A binder for this site on a bacterial polymerase beta nucleotidyltransferase domain-containing protein faces a mixed surface. Charged arginines and glutamates lie beside prolines and aliphatic side chains, so covering the nonpolar patches also means finding partners for charges that lose their water.

Target sequence: MTSTIPTQAPQRFGLPEAAIGAIQLVMAAHPEVERAILYGSRAIGRQRPASDIDLTLIGAAITPGTMARIEAELDDLLLPWMIDLSRLADLSHPPLREHIERVGVVLYGREPSPAGTP

Starting antibody Fv: VH: QVQLVQSGGEVKKPGASVKVSCKASGYTSDDALYSWVRQAPGQGLEWMGWIDTYLDETNYEQKFQGRVTMTTDTSTGTAYMELRSLTSDDTAVYYCARIDYKTGSSGNYDGMDVWGQGTTVTVSS VL: DIQLTQSPDSLAVSLGERATINCKSSQSVYAPVLITNDLAWYQQKPGQPPKLLIYWASNRASGVPDRFSGSGSGTDFTLTISSLQAEDVAVYYCQQLFKSPYTFGGGTKVDIK

Structure prediction before any mutation:
Amino acid sequence: MTSTIPTQAPQRFGLPEAAIGAIQLVMAAHPEVERAILYGSRAIGRQRPASDIDLTLIGAAITPGTMARIEAELDDLLLPWMIDLSRLADLSHPPLREHIERVGVVLYGREPSPAGTP
Amino acid sequence: QVQLVQSGGEVKKPGASVKVSCKASGYTSDDALYSWVRQAPGQGLEWMGWIDTYLDETNYEQKFQGRVTMTTDTSTGTAYMELRSLTSDDTAVYYCARIDYKTGSSGNYDGMDVWGQGTTVTVSS
Amino acid sequence: DIQLTQSPDSLAVSLGERATINCKSSQSVYAPVLITNDLAWYQQKPGQPPKLLIYWASNRASGVPDRFSGSGSGTDFTLTISSLQAEDVAVYYCQQLFKSPYTFGGGTKVDIK
Repeated sequence: MTSTIPTQAPQRFGLPEAAIGAIQLVMAAHPEVERAILYGSRAIGRQRPASDIDLTLIGAAITPGTMARIEAELDDLLLPWMIDLSRLADLSHPPLREHIERVGVVLYGREPSPAGTP
Repeated sequence: QVQLVQSGGEVKKPGASVKVSCKASGYTSDDALYSWVRQAPGQGLEWMGWIDTYLDETNYEQKFQGRVTMTTDTSTGTAYMELRSLTSDDTAVYYCARIDYKTGSSGNYDGMDVWGQGTTVTVSS
Repeated sequence: DIQLTQSPDSLAVSLGERATINCKSSQSVYAPVLITNDLAWYQQKPGQPPKLLIYWASNRASGVPDRFSGSGSGTDFTLTISSLQAEDVAVYYCQQLFKSPYTFGGGTKVDIK
């Protein structure tokens, strides 16, 4: 007799895979976005079910217009969570940047060809 | 345009305390990081610690832990650094530097871009 | 703690010539999640506070002349003044902002030859 353990695709960061995928597709539609980094409570596993999704975007070509379009497209997903979106270049806060580097999770990344390996 | 004005120079005896103030003006956000840096005569820059009014946290360099207290008064936009149990090795110019929590669309500075004029503290017996 | 070693300790350069200052860290200050080298450069003239020149290794702060440029990654960083001017006589410091304590280099004094 074989036992089948019921499996549920694990939620990452307390979010369904469908929600993560939808966010990733929005980011992929904007070539200016090099990375989207999840931080805050969901990145460290301290989230509540209603916790915000804290995202910061990396990309030298991201403009205020880019940010406004991404915000509108994320809003159009009709997700049940607030998305706190920022551009990393606008976060002038070394302790927060240190925290994001330590615990931040790359939710979306565009991998350009790396500079030569030393 | 943000400006930082520090309290005037002080002469102290060994074992005393000093409290340096740093008043900010022209800022657009009440939340900021204040960092304190000192420079002994003829020496380089020495980082002492920071106080962050957004996170409501402090972080002190280990050699100052237990001797330093950094506080803020957000109603006046003033940061304070108190150094206790002074010795002659504490003779230095003490600088404050401020980073607003939120920068405008002109970019982010991951560096201390606004500095006070410095406060000279002389500790002599 | 991350130690920063600057070289040379002092440098004399003729007006209009290139000045090059090196900063080496004891550990990498590259932040792979943020994709930044968390290294800043400052200019300090006698009796004045430091002034930010360069952040994230290579980005000029607002109002800094084009003759100042920063380069490097990981542990090895360089500040270059492409054509030294009289007003550039100062002490230059690197600082890492990768991991607290946010340490400074020992400084490099630049003079006119």

Residues are numbered sequentially along each chain; antibody residues are marked heavy or light. Initially, the heavy chain gathered around target Ser92 to Pro95, while light CDR-L1 reached target Arg35, Arg97 and Glu101. All structures and outcomes here are computed predictions, plausible but untested by experiment.

## Mutant 1

Light Tyr102Arg weakened the modelled interaction relative to the parent sequence, meaning the best design so far. The CDR-L3 tyrosine had rested on target Pro94 and hydrogen-bonded to target Glu98. The mutant could not be placed reliably, suggesting that a complementary charge was no replacement for the ring.

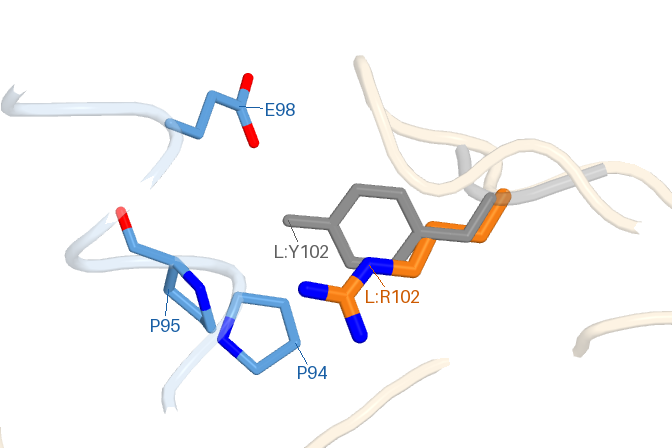
Light Tyr102Arg overlaid on the parent pose, with the old side chain gray, the new one orange, and target Pro94, Pro95 and Glu98 blue. These views use one predicted model apiece and draw its polar contacts as dashes; the discussion ignores those that don't recur across predictions.

## Mutant 2

With light Val33Tyr and light Phe98Leu, the modelled interaction became weaker. The valine had packed against target Ile37 and Glu101, whereas the phenylalanine only grazed the target. No dependable pose emerged, and the two effects could not be separated.

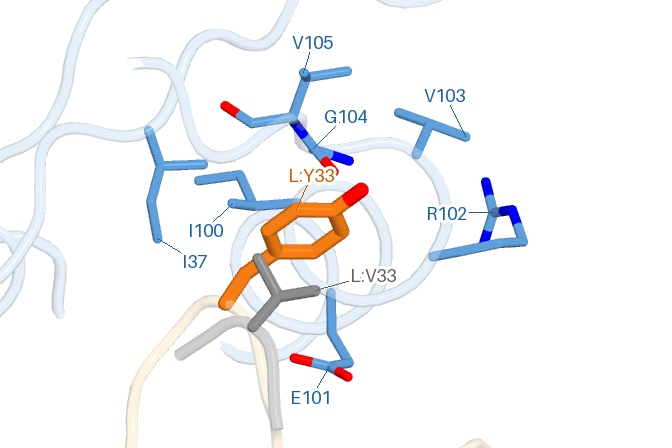
Light Val33Tyr overlaid on the parent pose near target Ile37, Glu101 and Gly104.

## Mutant 3

Heavy Tyr109Ser with light Val33Leu strengthened the modelled interaction, and both were carried forward. Leucine kept the backbone hydrogen bonds to target Arg35 and Glu101 and extended the packing to target Gly104. The serine, like the tyrosine, merely brushed target Ser92. Leucine's longer reach is a plausible explanation, although neither substitution was tested alone.

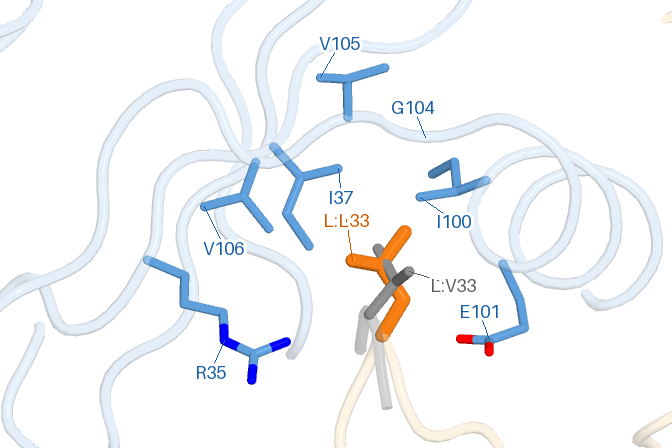
Light Val33Leu among target Arg35, Ile37, Glu101 and Gly104.

## Mutant 4

Combining heavy Lys102Gly and light Tyr102Ser gave a weaker modelled interaction. Serine lost the tyrosine's contacts with target Pro94 and Glu98. The lysine had no consistent contact, but glycine may have loosened heavy CDR-H3, so either change could have contributed.

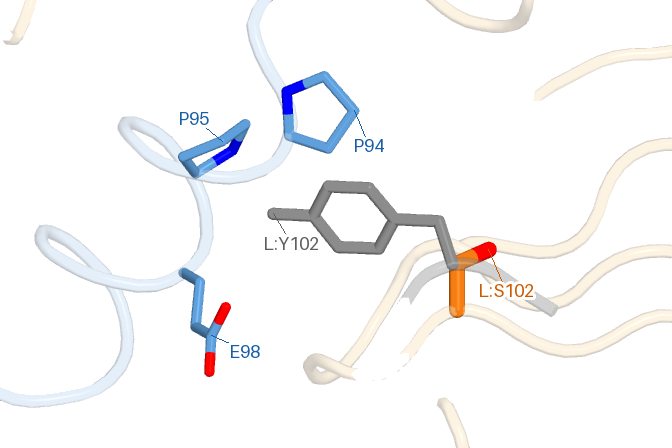
Light Tyr102Ser beside target Pro94, Pro95 and Glu98.

## Mutant 5

Heavy Asp110Glu plus light Tyr102Arg made the modelled interaction much weaker, leaving no trustworthy pose. The aspartate had formed a salt bridge with target Arg97. Since the arginine substitution had already been unfavorable alone, glutamate's share was uncertain.

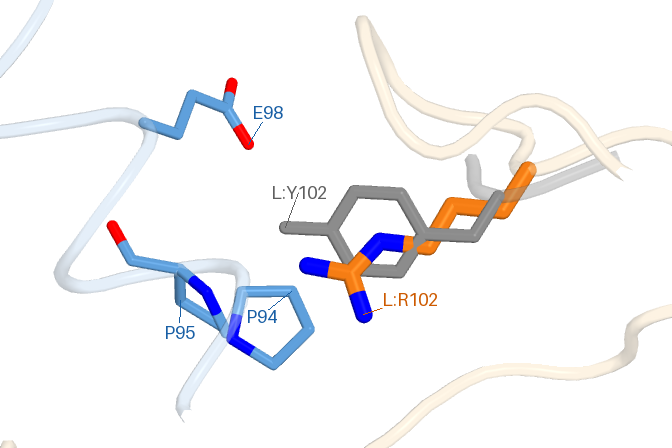
Light Tyr102Arg overlaid on the parent pose near target Pro94, Pro95 and Glu98.

## Mutant 6

After heavy Tyr54Phe and light Leu33Phe, the modelled interaction weakened sharply. The tyrosine had only skimmed target His93, while the leucine lay against target Ile37, Glu101 and Gly104. A rigid ring may have crowded the latter site, but no reliable structure was available to show this.

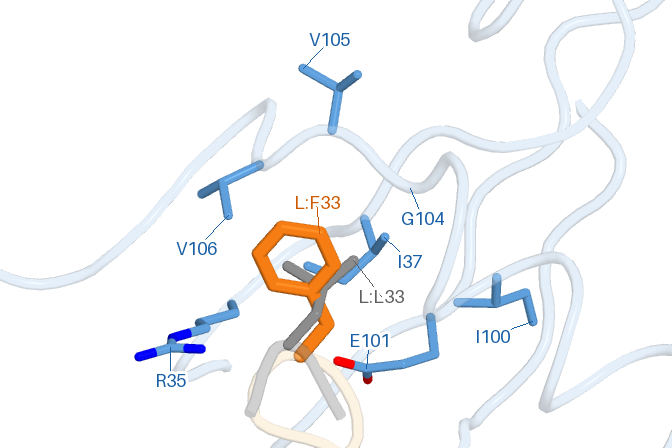
Light Leu33Phe near target Ile37, Glu101 and Gly104.

## Mutant 7

Heavy Asp110Glu and light Ile35Met left the modelled interaction essentially unchanged, and the parent sequence stayed. Glutamate lost the salt bridge to target Arg97, while methionine kept contact with target Arg35 and added target Ile58. Either the changes offset each other or neither mattered much.

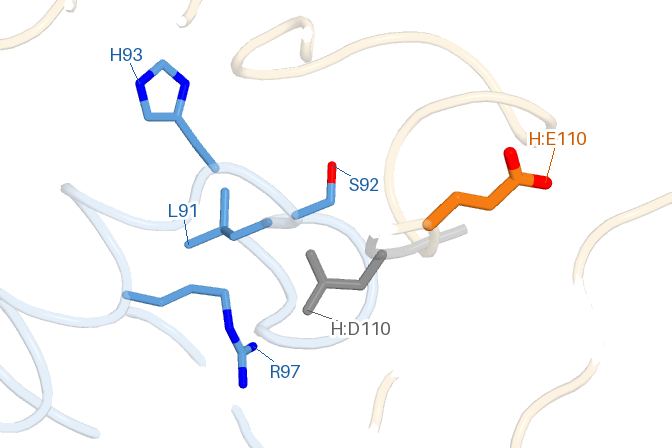
Heavy Asp110Glu beside target Ser92 and Arg97.

## Mutant 8

Light Asp38Lys greatly weakened the modelled interaction. This CDR-L1 aspartate had made a salt bridge with target Arg97. The mutant's pose was uncertain, but reversing the charge probably turned attraction into repulsion.

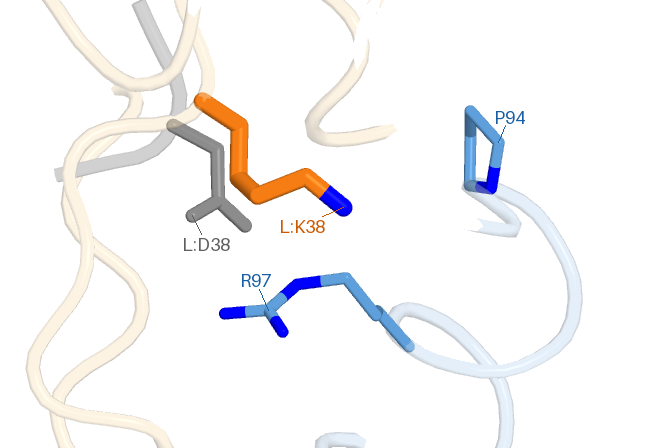
Light Asp38Lys near target Pro94 and Arg97.

## Mutant 9

With light Leu34Asp, the modelled interaction became far weaker, and no convincing complex formed. Leucine had nestled among target Leu88, Arg97, Ile100 and Glu101. Aspartate presumably sacrificed nonpolar packing while bringing a negative charge close to that glutamate.

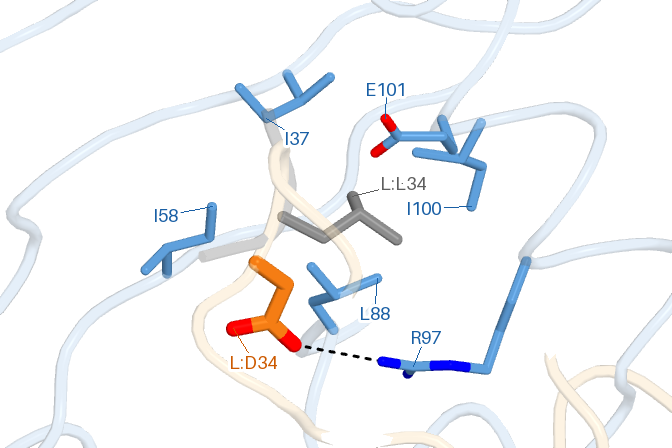
Light Leu34Asp among target Leu88, Arg97, Ile100 and Glu101.

## Mutant 10

Light Asp38Glu made the modelled interaction much stronger and entered the parent sequence. The salt bridge to target Arg97 persisted, and the extra methylene may have improved its geometry. Elsewhere, heavy Thr103 gained a backbone hydrogen bond with target Asp90, while heavy Leu55 lost contact with target His93.

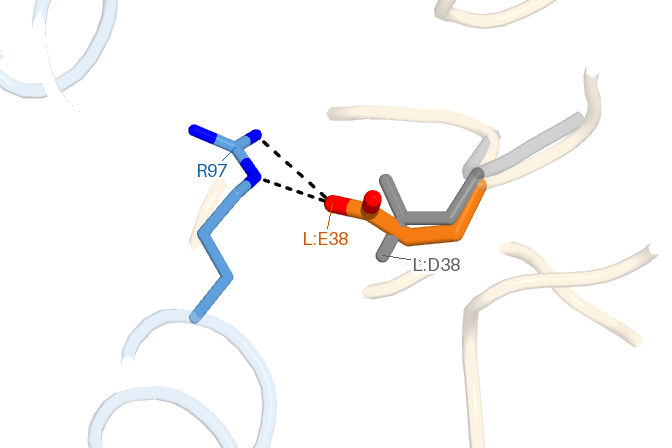
Light Asp38Glu beside target Arg97.

## Mutant 11

Light Leu33Tyr alone left the modelled interaction much weaker, with no credible pose. Leucine had fitted against target Ile37, Glu101 and Gly104. Isolating the aromatic substitution supported the inference that this site has too little room for a ring.

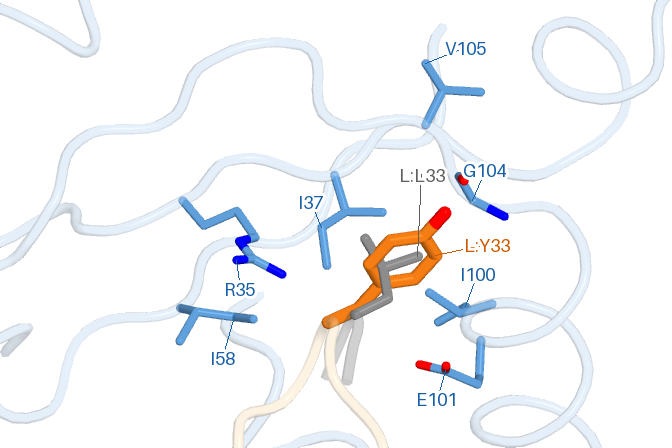
Light Leu33Tyr overlaid on the parent pose near target Arg35, Ile37, Glu101 and Gly104.

## Mutant 12

Pairing heavy Ser109Thr with light Leu33Arg weakened the modelled interaction. Threonine preserved a backbone hydrogen bond to target Ser92. Arginine added hydrogen bonds to the backbone of target Glu101 and Gly104 but stopped packing against target Ile37, and heavy CDR-H3 lost contacts with target Asp90 and Leu91. The new polar bonds apparently did not repay these losses.

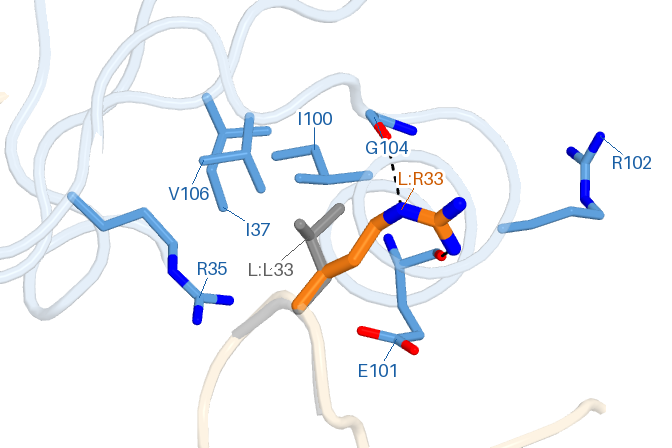
Light Leu33Arg among target Ile37, Glu101 and Gly104.

## Mutant 13

Heavy Asp100Lys and light Ala31Thr produced a far weaker modelled interaction. The aspartate had lightly touched target Ser92 and His93, and the alanine had lain against target Glu101. Without a reliable pose, charge reversal and added bulk both remained possible causes.

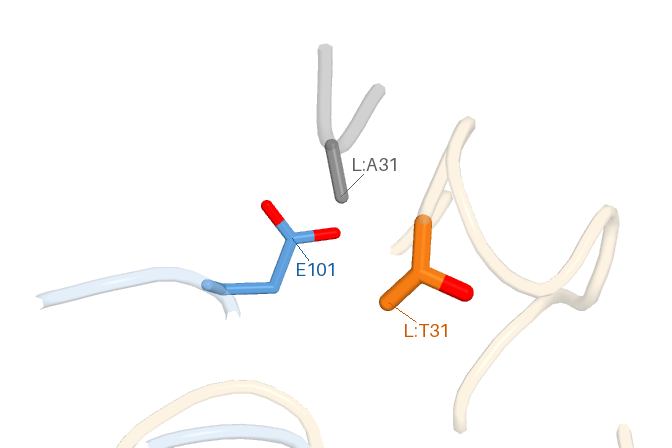
Light Ala31Thr beside target Glu101.

## Mutant 14

With heavy Ile99Ala, the modelled interaction grew stronger, and the substitution was kept. Isoleucine in CDR-H3 had packed against target Pro94; alanine only grazed it, while heavy Leu33 gained contact with that proline. Trimming the side chain may have let neighboring residues settle better, despite lost contacts with target Asp90 and Leu91.

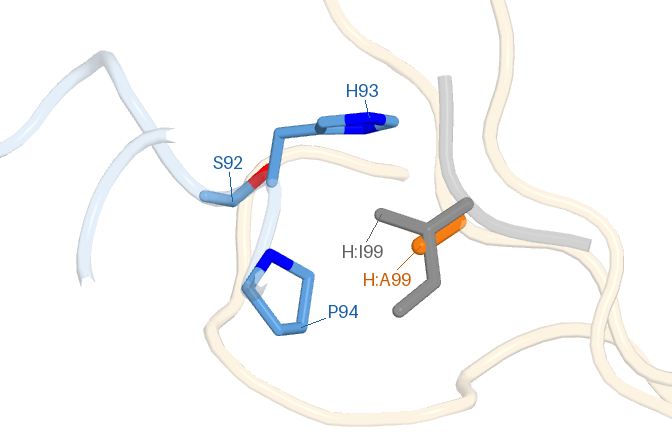
Heavy Ile99Ala near target Ser92, His93 and Pro94.

## Mutant 15

Light Ala31Thr with light Leu33Ile greatly weakened the modelled interaction. Both positions kept their partners, and only the packing of light Pro32 against target Glu101 disappeared, so the contacts explained little. Two new beta-branched side chains may have strained the loop.

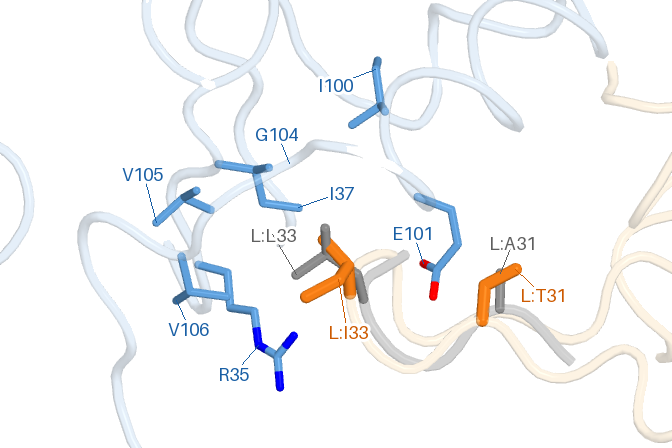
Light Leu33Ile and Ala31Thr near target Arg35, Ile37, Glu101 and Gly104.

## Mutant 16

Heavy Leu33Ala and heavy Asp52Ser together strengthened the modelled interaction and were retained. The CDR-H1 alanine gave up packing against target Pro94 but gained a backbone hydrogen bond to target His93, while the CDR-H2 serine preserved aspartate's hydrogen bond to that histidine. Heavy Tyr54 and Leu55 now reached target Leu96, and heavy Tyr101 reached target Leu91. Smaller side chains may jointly have allowed a closer approach.

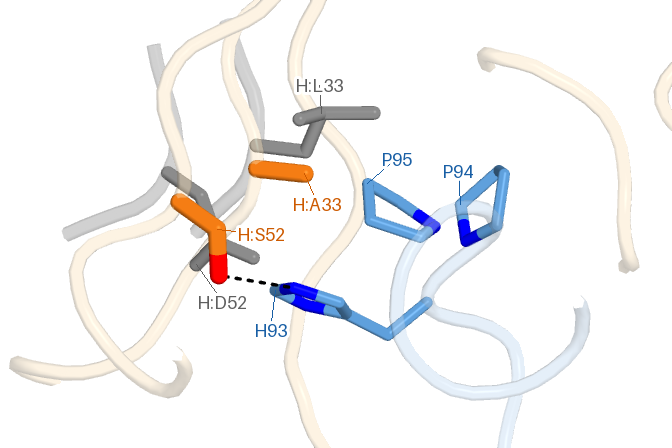
Heavy Leu33Ala and Asp52Ser beside target His93, Pro94 and Pro95.

## What the predictions favor

The best design combined heavy Leu33Ala, Asp52Ser, Ile99Ala and Tyr109Ser with light Val33Leu and Asp38Glu. Its modelled interaction was much stronger than the starting antibody's, and its interface was confidently predicted.

Final sequence: VH: QVQLVQSGGEVKKPGASVKVSCKASGYTSDDAAYSWVRQAPGQGLEWMGWISTYLDETNYEQKFQGRVTMTTDTSTGTAYMELRSLTSDDTAVYYCARADYKTGSSGNSDGMDVWGQGTTVTVSS VL: DIQLTQSPDSLAVSLGERATINCKSSQSVYAPLLITNELAWYQQKPGQPPKLLIYWASNRASGVPDRFSGSGSGTDFTLTISSLQAEDVAVYYCQQLFKSPYTFGGGTKVDIK

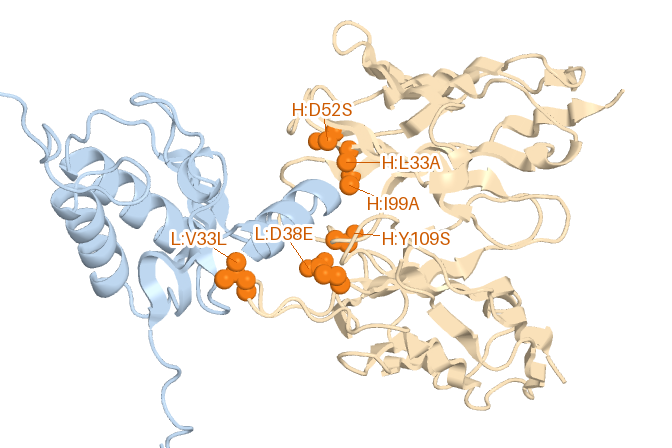
The final complex, with the target pale blue, the binder pale orange and side chains that differ from the start as orange spheres.

On the light chain, the predictions favor an acid at position 38, preferably glutamate, to meet target Arg97. They favor leucines at light 33 and 34 against the nonpolar patch around target Ile37 and Ile100, and tyrosine at light 102 to serve both target Pro94 and Glu98. On the heavy chain, they favor small residues around target His93 to Pro95: alanine at 99, and alanine at 33 paired with serine at 52.

They argue against a positive charge at light 38, an acid at light 34, an aromatic ring at light 33 and replacement of light Tyr102. Threonine at light 31, arginine or isoleucine at light 33 and lysine at heavy 100 also warrant caution, although each was examined only alongside another substitution.